Redesigning a minibinder for a general stress protein from Jeotgalibaca

The target is a general stress protein from Jeotgalibaca, or possibly one domain of it. The binding site combines a hydrophobic surface of strand and helix residues with several charged side chains.

Target sequence: MKEEKWTQKEKIKKIIALTKDIKIALFTTIAPEGIVTRPMVTQQTEFDGVLWFFTFEDTAKIEEIRENSNVNIAYADKKDTFVSIRGTAEVVKDDAKKEALWNKAYEAVFDTHYDDPKLVLIKVQVESAEFWESGSTLKTAFRFVTNMLGKDHKDLGTNETVEFDE

Starting binder, a helical chain of 64 residues: SEEERREDVALLSLAAYNASNGDVRGFRRRVRKIAKLYGFNEAQVDEMVDAATVDFYAAEKAKQ

Structure prediction before any mutation:
């Protein structure tokens, strides 16, 4: 098996390609009583190592994230594409960012406008991603380097691809 | 196609369910807006909202 090496840019482009047409992500948090998952409308156009999600501030997931910032974001479609993303979440109030991400689907789903003070963003710094592609038993795993580390923003190491013979 | 648009409405309605936080009136309003966004006529929108409302109550019951 050949080992594949991916730059940060290439990993980003691949994740965009896999998820751009998937409108709902399964967003998983850690609560005191266990692990909780709910469907959330996903960002459709941008990924730069950070995922953004709209939600209302007065929901349980916001307190869960403040207590434990570890989250998982899962995508699946009808074409047997599956993506699992691990990351660290934080709650952000930023009207400029809300406006930049806003579209008609969000307006309908939340029944409001981006400048609603109850509407907040969840910023997810992506740390790793695993995916399975349509028509393949191969699994690929990416590790991401965050901009907030004390190291250079260049790739600090190679990604690993794990392939299954099935 | 119309089938694909119906699927998109159903998928976004899952997020609308989550956002409505148990408020059936708010949920119905969101589904209506989603269905209109996808170009369905008033009769189709009414049908879709009513069908989603059945699913809303089933989902609320499952939480008990």

All structures and outcomes here come from comparing computer predictions, not from measurement. Each mutant is made from, and judged against, the working design, meaning the best so far. Replaced residues always belong to the binder, and the partners they contact belong to the target.

1. Q: In binder helix 1, Ala16 grazes target Val109 and Asn18 rests on Arg38. Is p.Ala16Tyr/p.Asn18Gly a better binder than the starting design? A: No, it is predicted to be poorer. The binder shifts, with Tyr16 meeting Phe56 and the Gly18 backbone hydrogen-bonding to Lys61. Other contacts appear, but the salt bridges from binder Asp8 to target Lys23 and binder Arg29 to target Asp111 break, which may outweigh the gains.

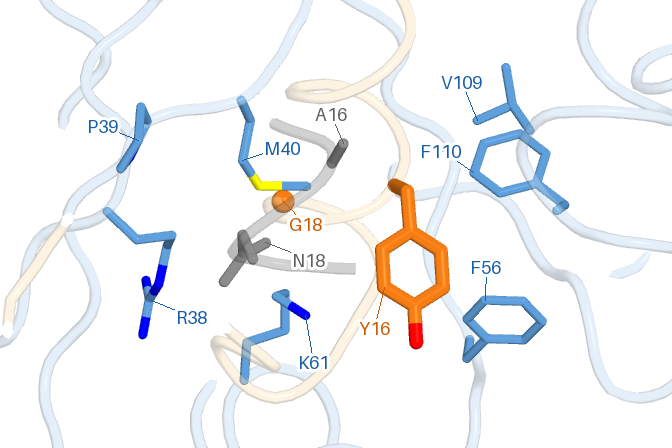
Close-up of p.Ala16Tyr/p.Asn18Gly, with old side chains in gray, new ones in orange, and target residues including Arg38, Phe56, Lys61 and Val109 in blue. These views use one predicted model apiece and draw its polar contacts as dashes; the discussion ignores those that don't recur across predictions.

2. Q: In helix 2, Ile34 sits against target Ala108 and Val109, and Leu37 against Lys104 and Ala105. Does p.Ile34Gln/p.Leu37Phe damage the interface? A: Yes, predicted binding suffers badly, and the binder cannot be placed reliably. This largely nonpolar face of the target helix may need closely fitting aliphatic partners, though either replacement could be responsible.

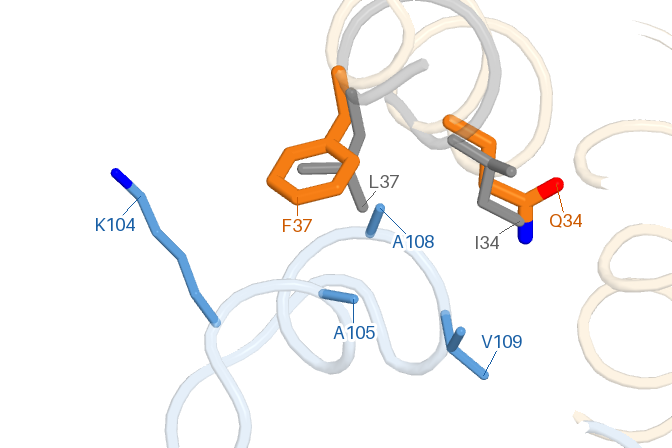
The p.Ile34Gln/p.Leu37Phe replacements with target Lys104, Ala105, Ala108 and Val109.

3. Q: Asp8 forms a salt bridge with target Lys23, and Arg29 another with Asp111. Does p.Asp8Thr/p.Arg29Pro at least match the working design? A: No, its predicted binding falls short. Thr8 still touches Lys23, but Pro29 hardly reaches Asp111. Losing both charge pairs probably matters, and proline may also strain helix 2.

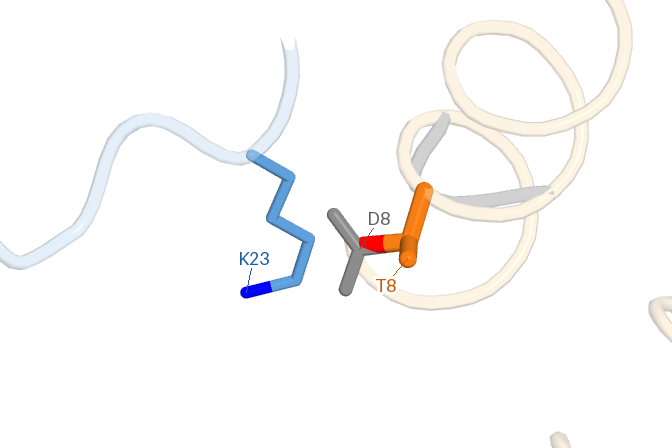
The p.Asp8Thr replacement beside target Lys23.

4. Q: Lys33 lies on target Ala108 and pairs with Asp111, while Ile34 covers Ala108 and Val109. Does p.Lys33Glu/p.Ile34Tyr bind more tightly or more loosely? A: Far more loosely, by prediction, with no dependable binding arrangement. Glutamate would bring negative charge toward Asp111, and tyrosine may fit poorly in the space isoleucine fills.

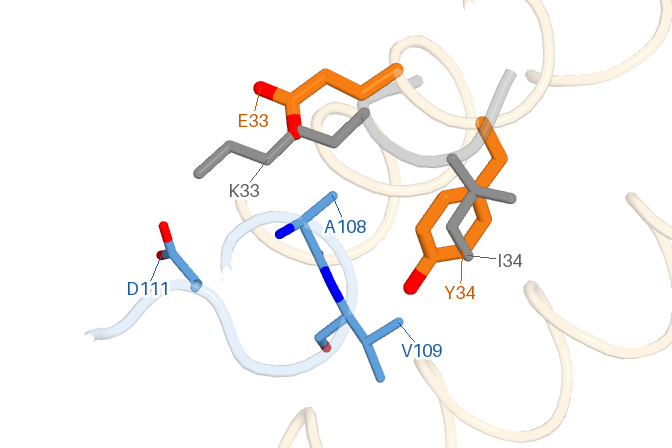
The p.Lys33Glu/p.Ile34Tyr replacements with target Ala108, Val109 and Asp111.

5. Q: Asp8 pairs with target Lys23, and Ala15 rests against Val41 on a strand. Would p.Asp8Gln/p.Ala15Tyr bind any differently? A: Yes, it is expected to bind much more weakly, and its position becomes uncertain. Glutamine cannot form the salt bridge, and a tyrosine ring may not fit where helix 1 approaches the strand.

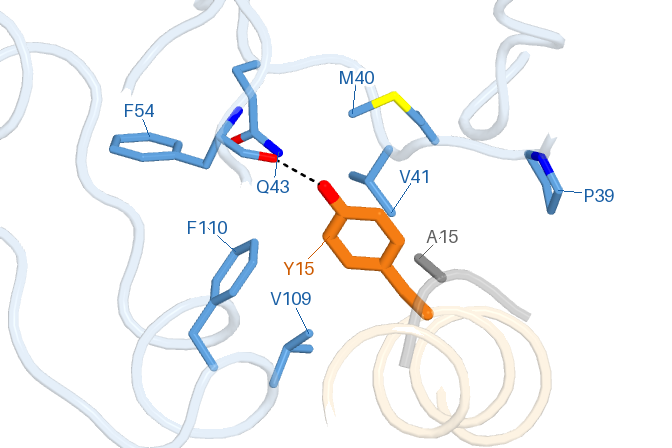
The p.Ala15Tyr replacement among target Pro39, Val41, Phe54 and Val109.

6. Q: Glu7 makes a salt bridge with target Lys78, and Ala16 just brushes Val109. Is p.Glu7Asp/p.Ala16Gly the better binder? A: No, it is modelled as poorer, without a trustworthy placement. Aspartate keeps the charge but has less reach, while glycine favors a helix less than alanine does. Either might contribute.

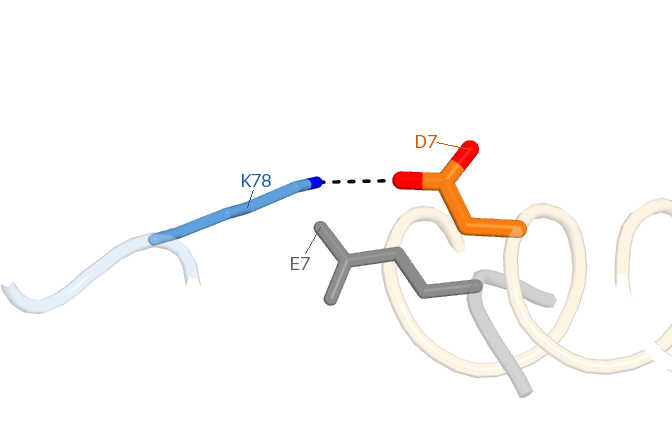
The p.Glu7Asp replacement near target Lys78.

7. Q: Leu11 lightly touches target Ile24, while Met48, in helix 3, has no lasting target contact. Does p.Leu11Asp/p.Met48Leu harm the interface? A: No, predicted binding benefits, and this becomes the working design. Asp11 also only skims Ile24, and Leu48 finds no steady partner. The contacts do not explain the gain or show which replacement supplies it.

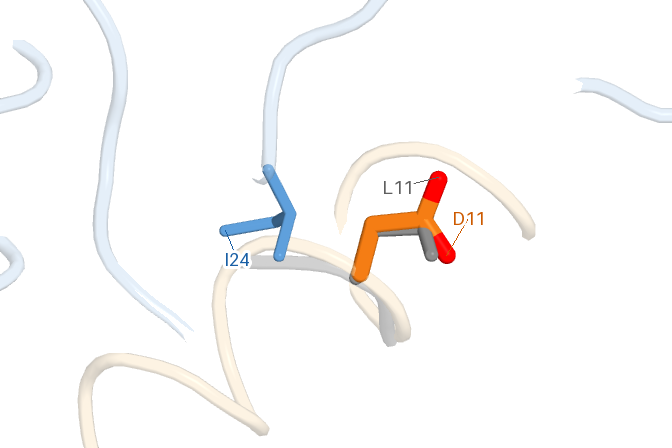
The p.Leu11Asp replacement beside target Ile24.

8. Q: Lys33 contacts target Ala108 and Asp111, and Ile34 lies against Ala108 and Val109. Does p.Lys33Tyr/p.Ile34Met meet the standard of the working design? A: No, it is predicted to fall far short, and no convincing complex emerges. Tyrosine gives up the charge pairing with Asp111. Methionine remains hydrophobic, but may not reproduce the branched shape of isoleucine.

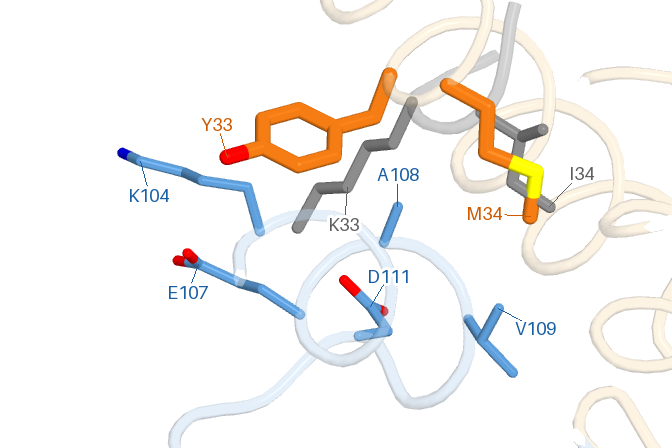
The p.Lys33Tyr/p.Ile34Met replacements with target Ala108, Val109 and Asp111.

9. Q: Asn18 lies against target Arg38 and Pro39, while Ala43, in helix 3, has no regular target partner. Does p.Asn18Glu/p.Ala43Lys tighten or loosen binding? A: It tightens predicted binding, so both replacements are carried forward. Glu18 keeps the Arg38 contact and adds a salt bridge to Lys61, although binder Glu7 loses some packing with Lys78. An acid suits this basic patch and is the likelier cause, but Lys43, which makes no steady contact, could help indirectly.

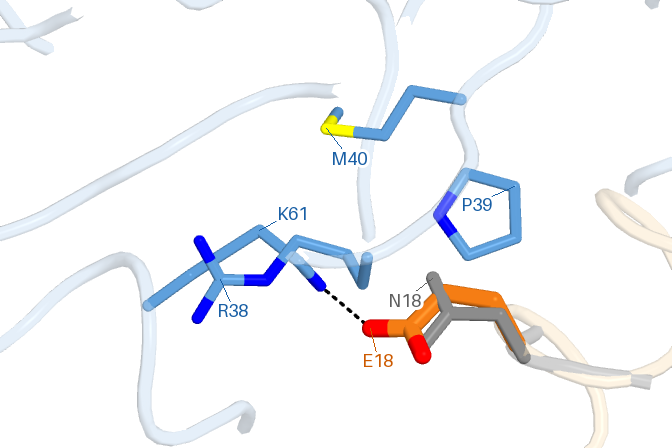
The p.Asn18Glu replacement with target Arg38, Pro39 and Lys61.

10. Q: Arg30 hydrogen-bonds to the backbone of target Val109 and Phe110 and leans on Val109 and Asp111. Leu37 covers Lys104 and Ala105. Would p.Arg30Pro/p.Leu37Phe change binding? A: Yes, the computed binding is much weaker. Phe37 keeps both neighbors, but Pro30 retains only Asp111. The lost hydrogen bonds and a proline within helix 2 are plausible causes, though phenylalanine may share the blame.

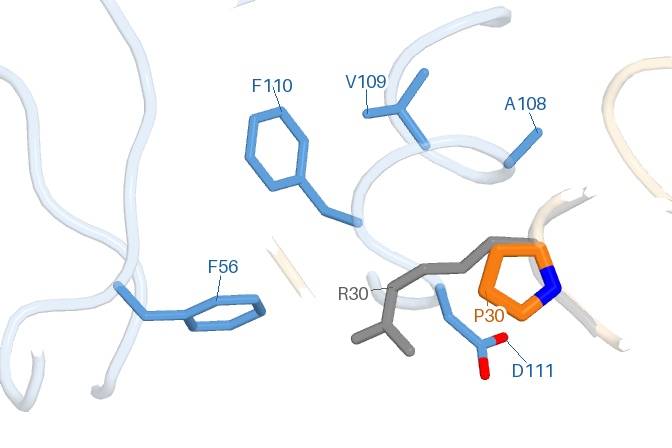
The p.Arg30Pro replacement with target Val109, Phe110 and Asp111.

11. Q: Leu12 nestles against target Lys23 and Val109, and Ala16 sits at the edge of Val109. Is p.Leu12Glu/p.Ala16Ser an improvement? A: No, it is predicted to be a far poorer binder, with no settled position on the target. Both replacements bring polar groups toward hydrophobic Val109, and burying a glutamate there would probably be especially costly.

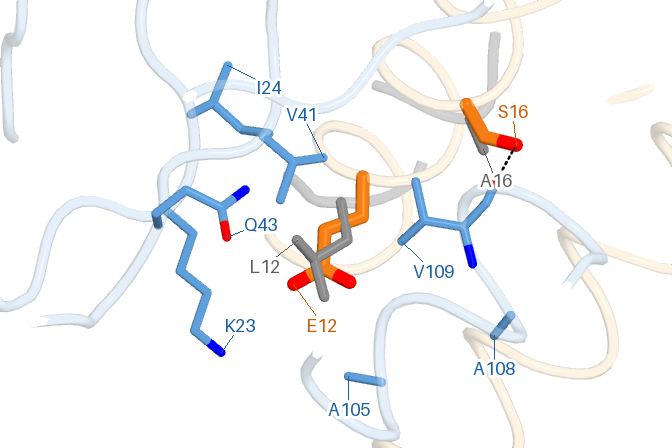
The p.Leu12Glu/p.Ala16Ser replacements with target Lys23, Ile24, Val41 and Val109.

12. Q: Arg30 bonds to the backbone of target Val109 and Phe110, and Lys33 pairs with Asp111. Does p.Arg30Lys/p.Lys33Asp damage the interface? A: Yes, modelled binding suffers greatly. Lys30 touches Val109, Phe110 and Asp111 but makes neither hydrogen bond, suggesting that charge alone cannot stand in for arginine's guanidinium group. Asp33 still meets Ala108 but sits close to Asp111, where repulsion likely replaces attraction.

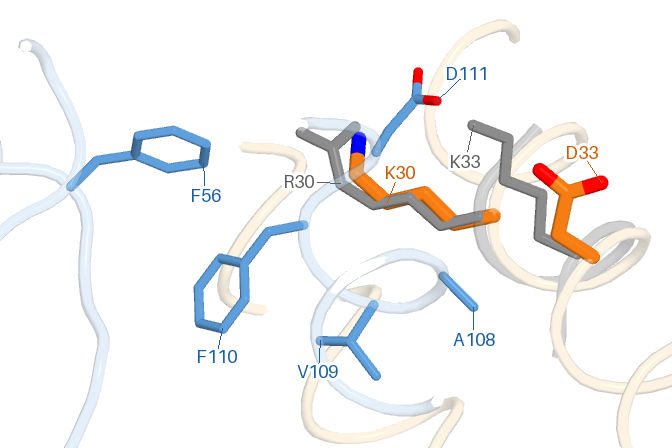
The p.Arg30Lys/p.Lys33Asp replacements with target Ala108, Val109, Phe110 and Asp111.

13. Q: Asp8 is paired with target Lys23, and Leu37 lies across Lys104 and Ala105. Is p.Asp8Asn/p.Leu37Glu at least as good as the working design? A: No, it misses by a wide margin in the prediction. Asn8 touches Lys23 without a salt bridge, while Glu37 leaves Ala105 and scarcely meets Lys104. That lysine seems to serve as a packing surface rather than a charge partner.

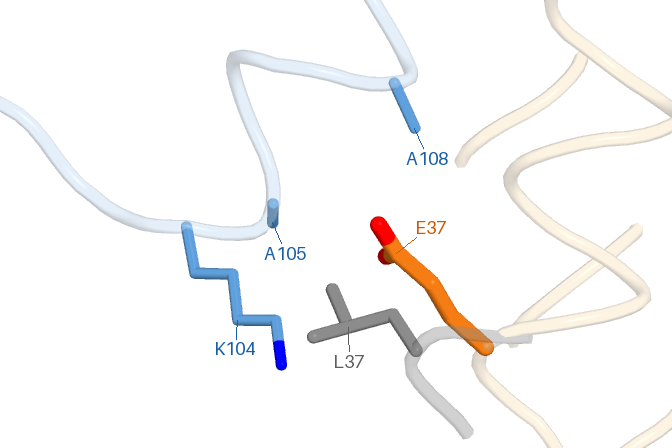
The p.Leu37Glu replacement with target Lys104, Ala105 and Ala108.

14. Q: Ala15 presses against target Val41, while Ala51, in helix 3, makes no consistent target contact. Does p.Ala15Gly/p.Ala51Glu bind more tightly or more loosely? A: More tightly, as computed, and it becomes the working design. Gly15 only grazes Ile24, Val41 and Val109, but binder Leu14 now rests on Ile24 and binder Glu18 packs against Lys61. Removing a methyl group may let helix 1 settle closer. Glu51 has no steady partner, though its contribution cannot be excluded.

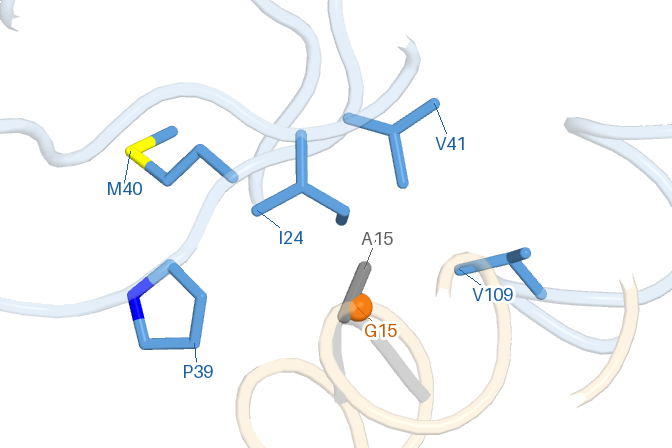
The p.Ala15Gly replacement with target Ile24, Pro39, Val41 and Val109.

15. Q: Arg29 pairs with target Asp111, and Arg30 hydrogen-bonds to the backbone of Val109 and Phe110. Would p.Arg29Asn/p.Arg30Tyr bind any differently? A: Yes, predicted binding is far weaker, and the binder's location is unclear. Removing both arginines probably costs the salt bridge and the backbone bonds together.

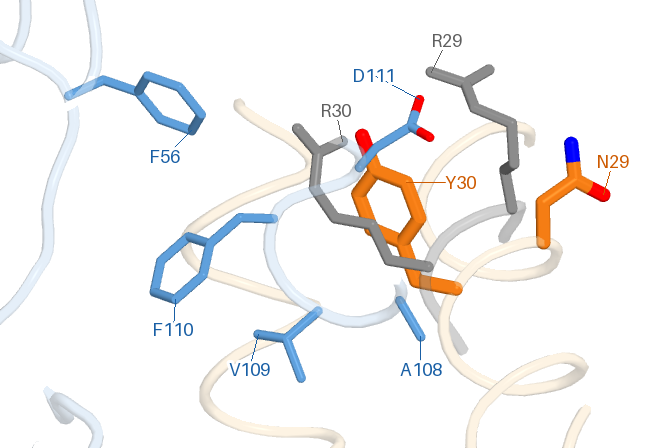
The p.Arg29Asn/p.Arg30Tyr replacements with target Val109, Phe110 and Asp111.

16. Q: Leu12 now lies against target Val41 and Val109, and Arg29 pairs with Asp111. Is p.Leu12Met/p.Arg29Glu the better binder? A: No, it is expected to be poorer. Met12 keeps both valines and adds Lys23, whereas Glu29 is almost out of contact with Asp111. The charge reversal looks the likelier cause, although methionine is not tested alone.

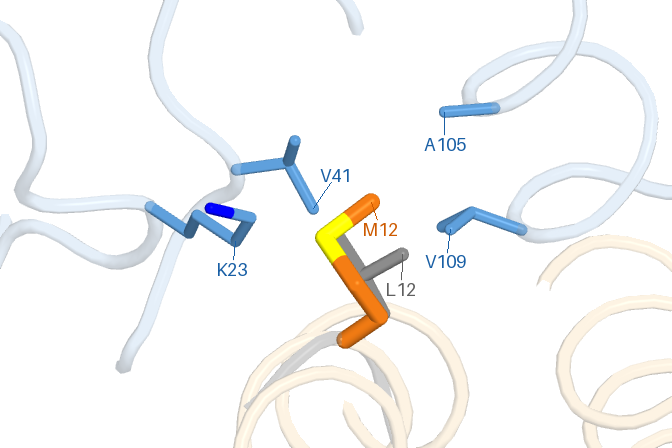
The p.Leu12Met replacement with target Lys23, Val41 and Val109.

17. Q: Asp8 forms a salt bridge with target Lys23, and Glu18 lies on Arg38 and pairs with Lys61. Does p.Asp8Phe/p.Glu18Gln hurt the interface? A: Yes, predicted binding drops sharply. Phe8 still rests on Lys23, but Gln18 loses Lys61 and only brushes Arg38 and Pro39. Since glutamine is nearly the size of glutamate, charge appears to be what holds this contact.

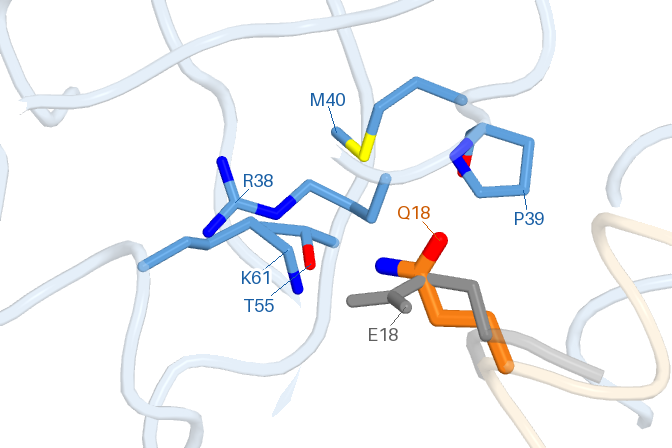
The p.Glu18Gln replacement with target Arg38, Pro39 and Lys61.

18. Q: Gly15 skims target Ile24, Val41 and Val109, while Arg30 bonds to the backbone of Val109 and Phe110. Does p.Gly15Val/p.Arg30Phe match the working design? A: No, its modelled binding falls far short. The binder adopts a different orientation, with Val15 against Ile24, Pro39 and Met40, and Phe30 lacking any stable contact. Crowding at 15, the missing hydrogen bonds at 30, or both may displace it.

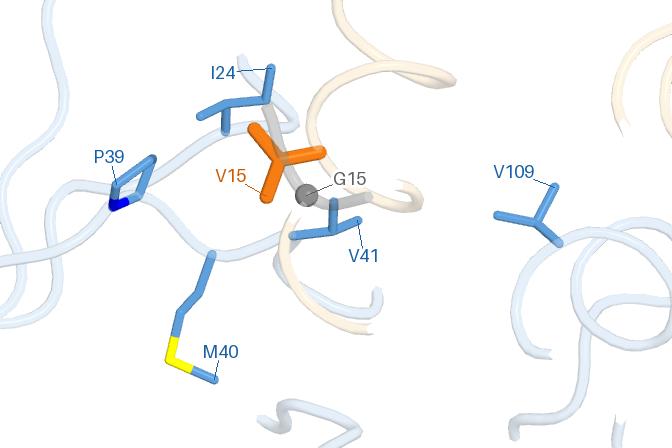
The p.Gly15Val replacement with target Ile24, Pro39, Met40 and Val41.

19. Q: Ala16 lightly contacts target Val109, and Glu18 meets Arg38 and pairs with Lys61. Does p.Ala16Leu/p.Glu18Met bind more tightly or more loosely? A: Much more loosely, the prediction says, and it offers no reliable placement. Methionine cannot form the Lys61 salt bridge, and leucine may disturb the fit near Val109.

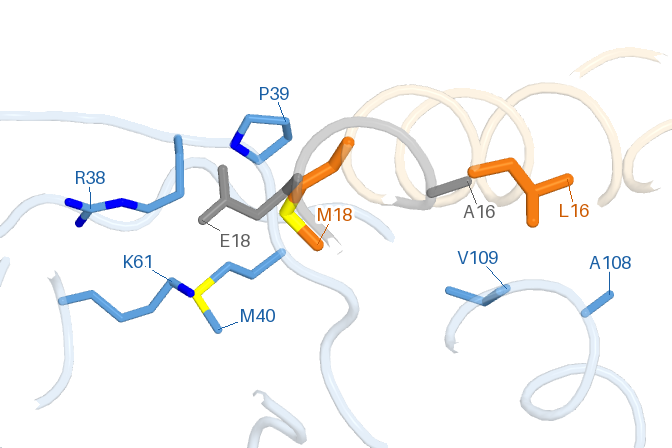
The p.Ala16Leu/p.Glu18Met replacements with target Arg38, Lys61, Ala108 and Val109.

The best design overall is mutant 14, which carries p.Leu11Asp/p.Ala15Gly/p.Asn18Glu/p.Ala43Lys/p.Met48Leu/p.Ala51Glu. It is predicted to bind far better than the start, and its interface is modelled with confidence.

Final sequence: SEEERREDVADLSLGAYEASNGDVRGFRRRVRKIAKLYGFNEKQVDELVDEATVDFYAAEKAKQ

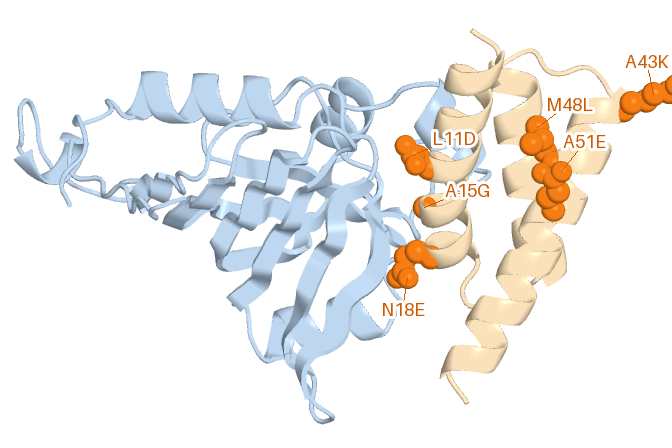
The whole final complex, with the target in pale blue, the binder in pale orange, and side chains that differ from the start as orange spheres.

What does this target want from a binder? Every mutant changes two positions, so individual preferences remain inferences. On binder helix 1, the predictions favor acids facing the target's lysines: Glu7 for Lys78, Asp8 for Lys23 and Glu18 for Lys61. Between them, they favor hydrophobic packing by Leu12 on Val41 and Val109, Leu14 on Ile24 and Pro39, and Ala19 on Phe56 and Phe110, though the last two positions are never varied. Position 15 does best with glycine, and no mutant replacing Ala16 improves on the working design.

On helix 2, they favor the positive charges of Arg29 and Lys33 beside target Asp111, and specifically arginine at 30 for hydrogen bonds to the backbone of Val109 and Phe110. Aliphatic Ile34 and Leu37 suit the target helix from Lys104 to Val109. The predictions discourage neutralizing Asp8 or Glu18, putting acids near Asp111, adding bulk at 15, introducing proline into helix 2, and placing polar groups at 12, 34 or 37 or aromatic rings at 34 or 37.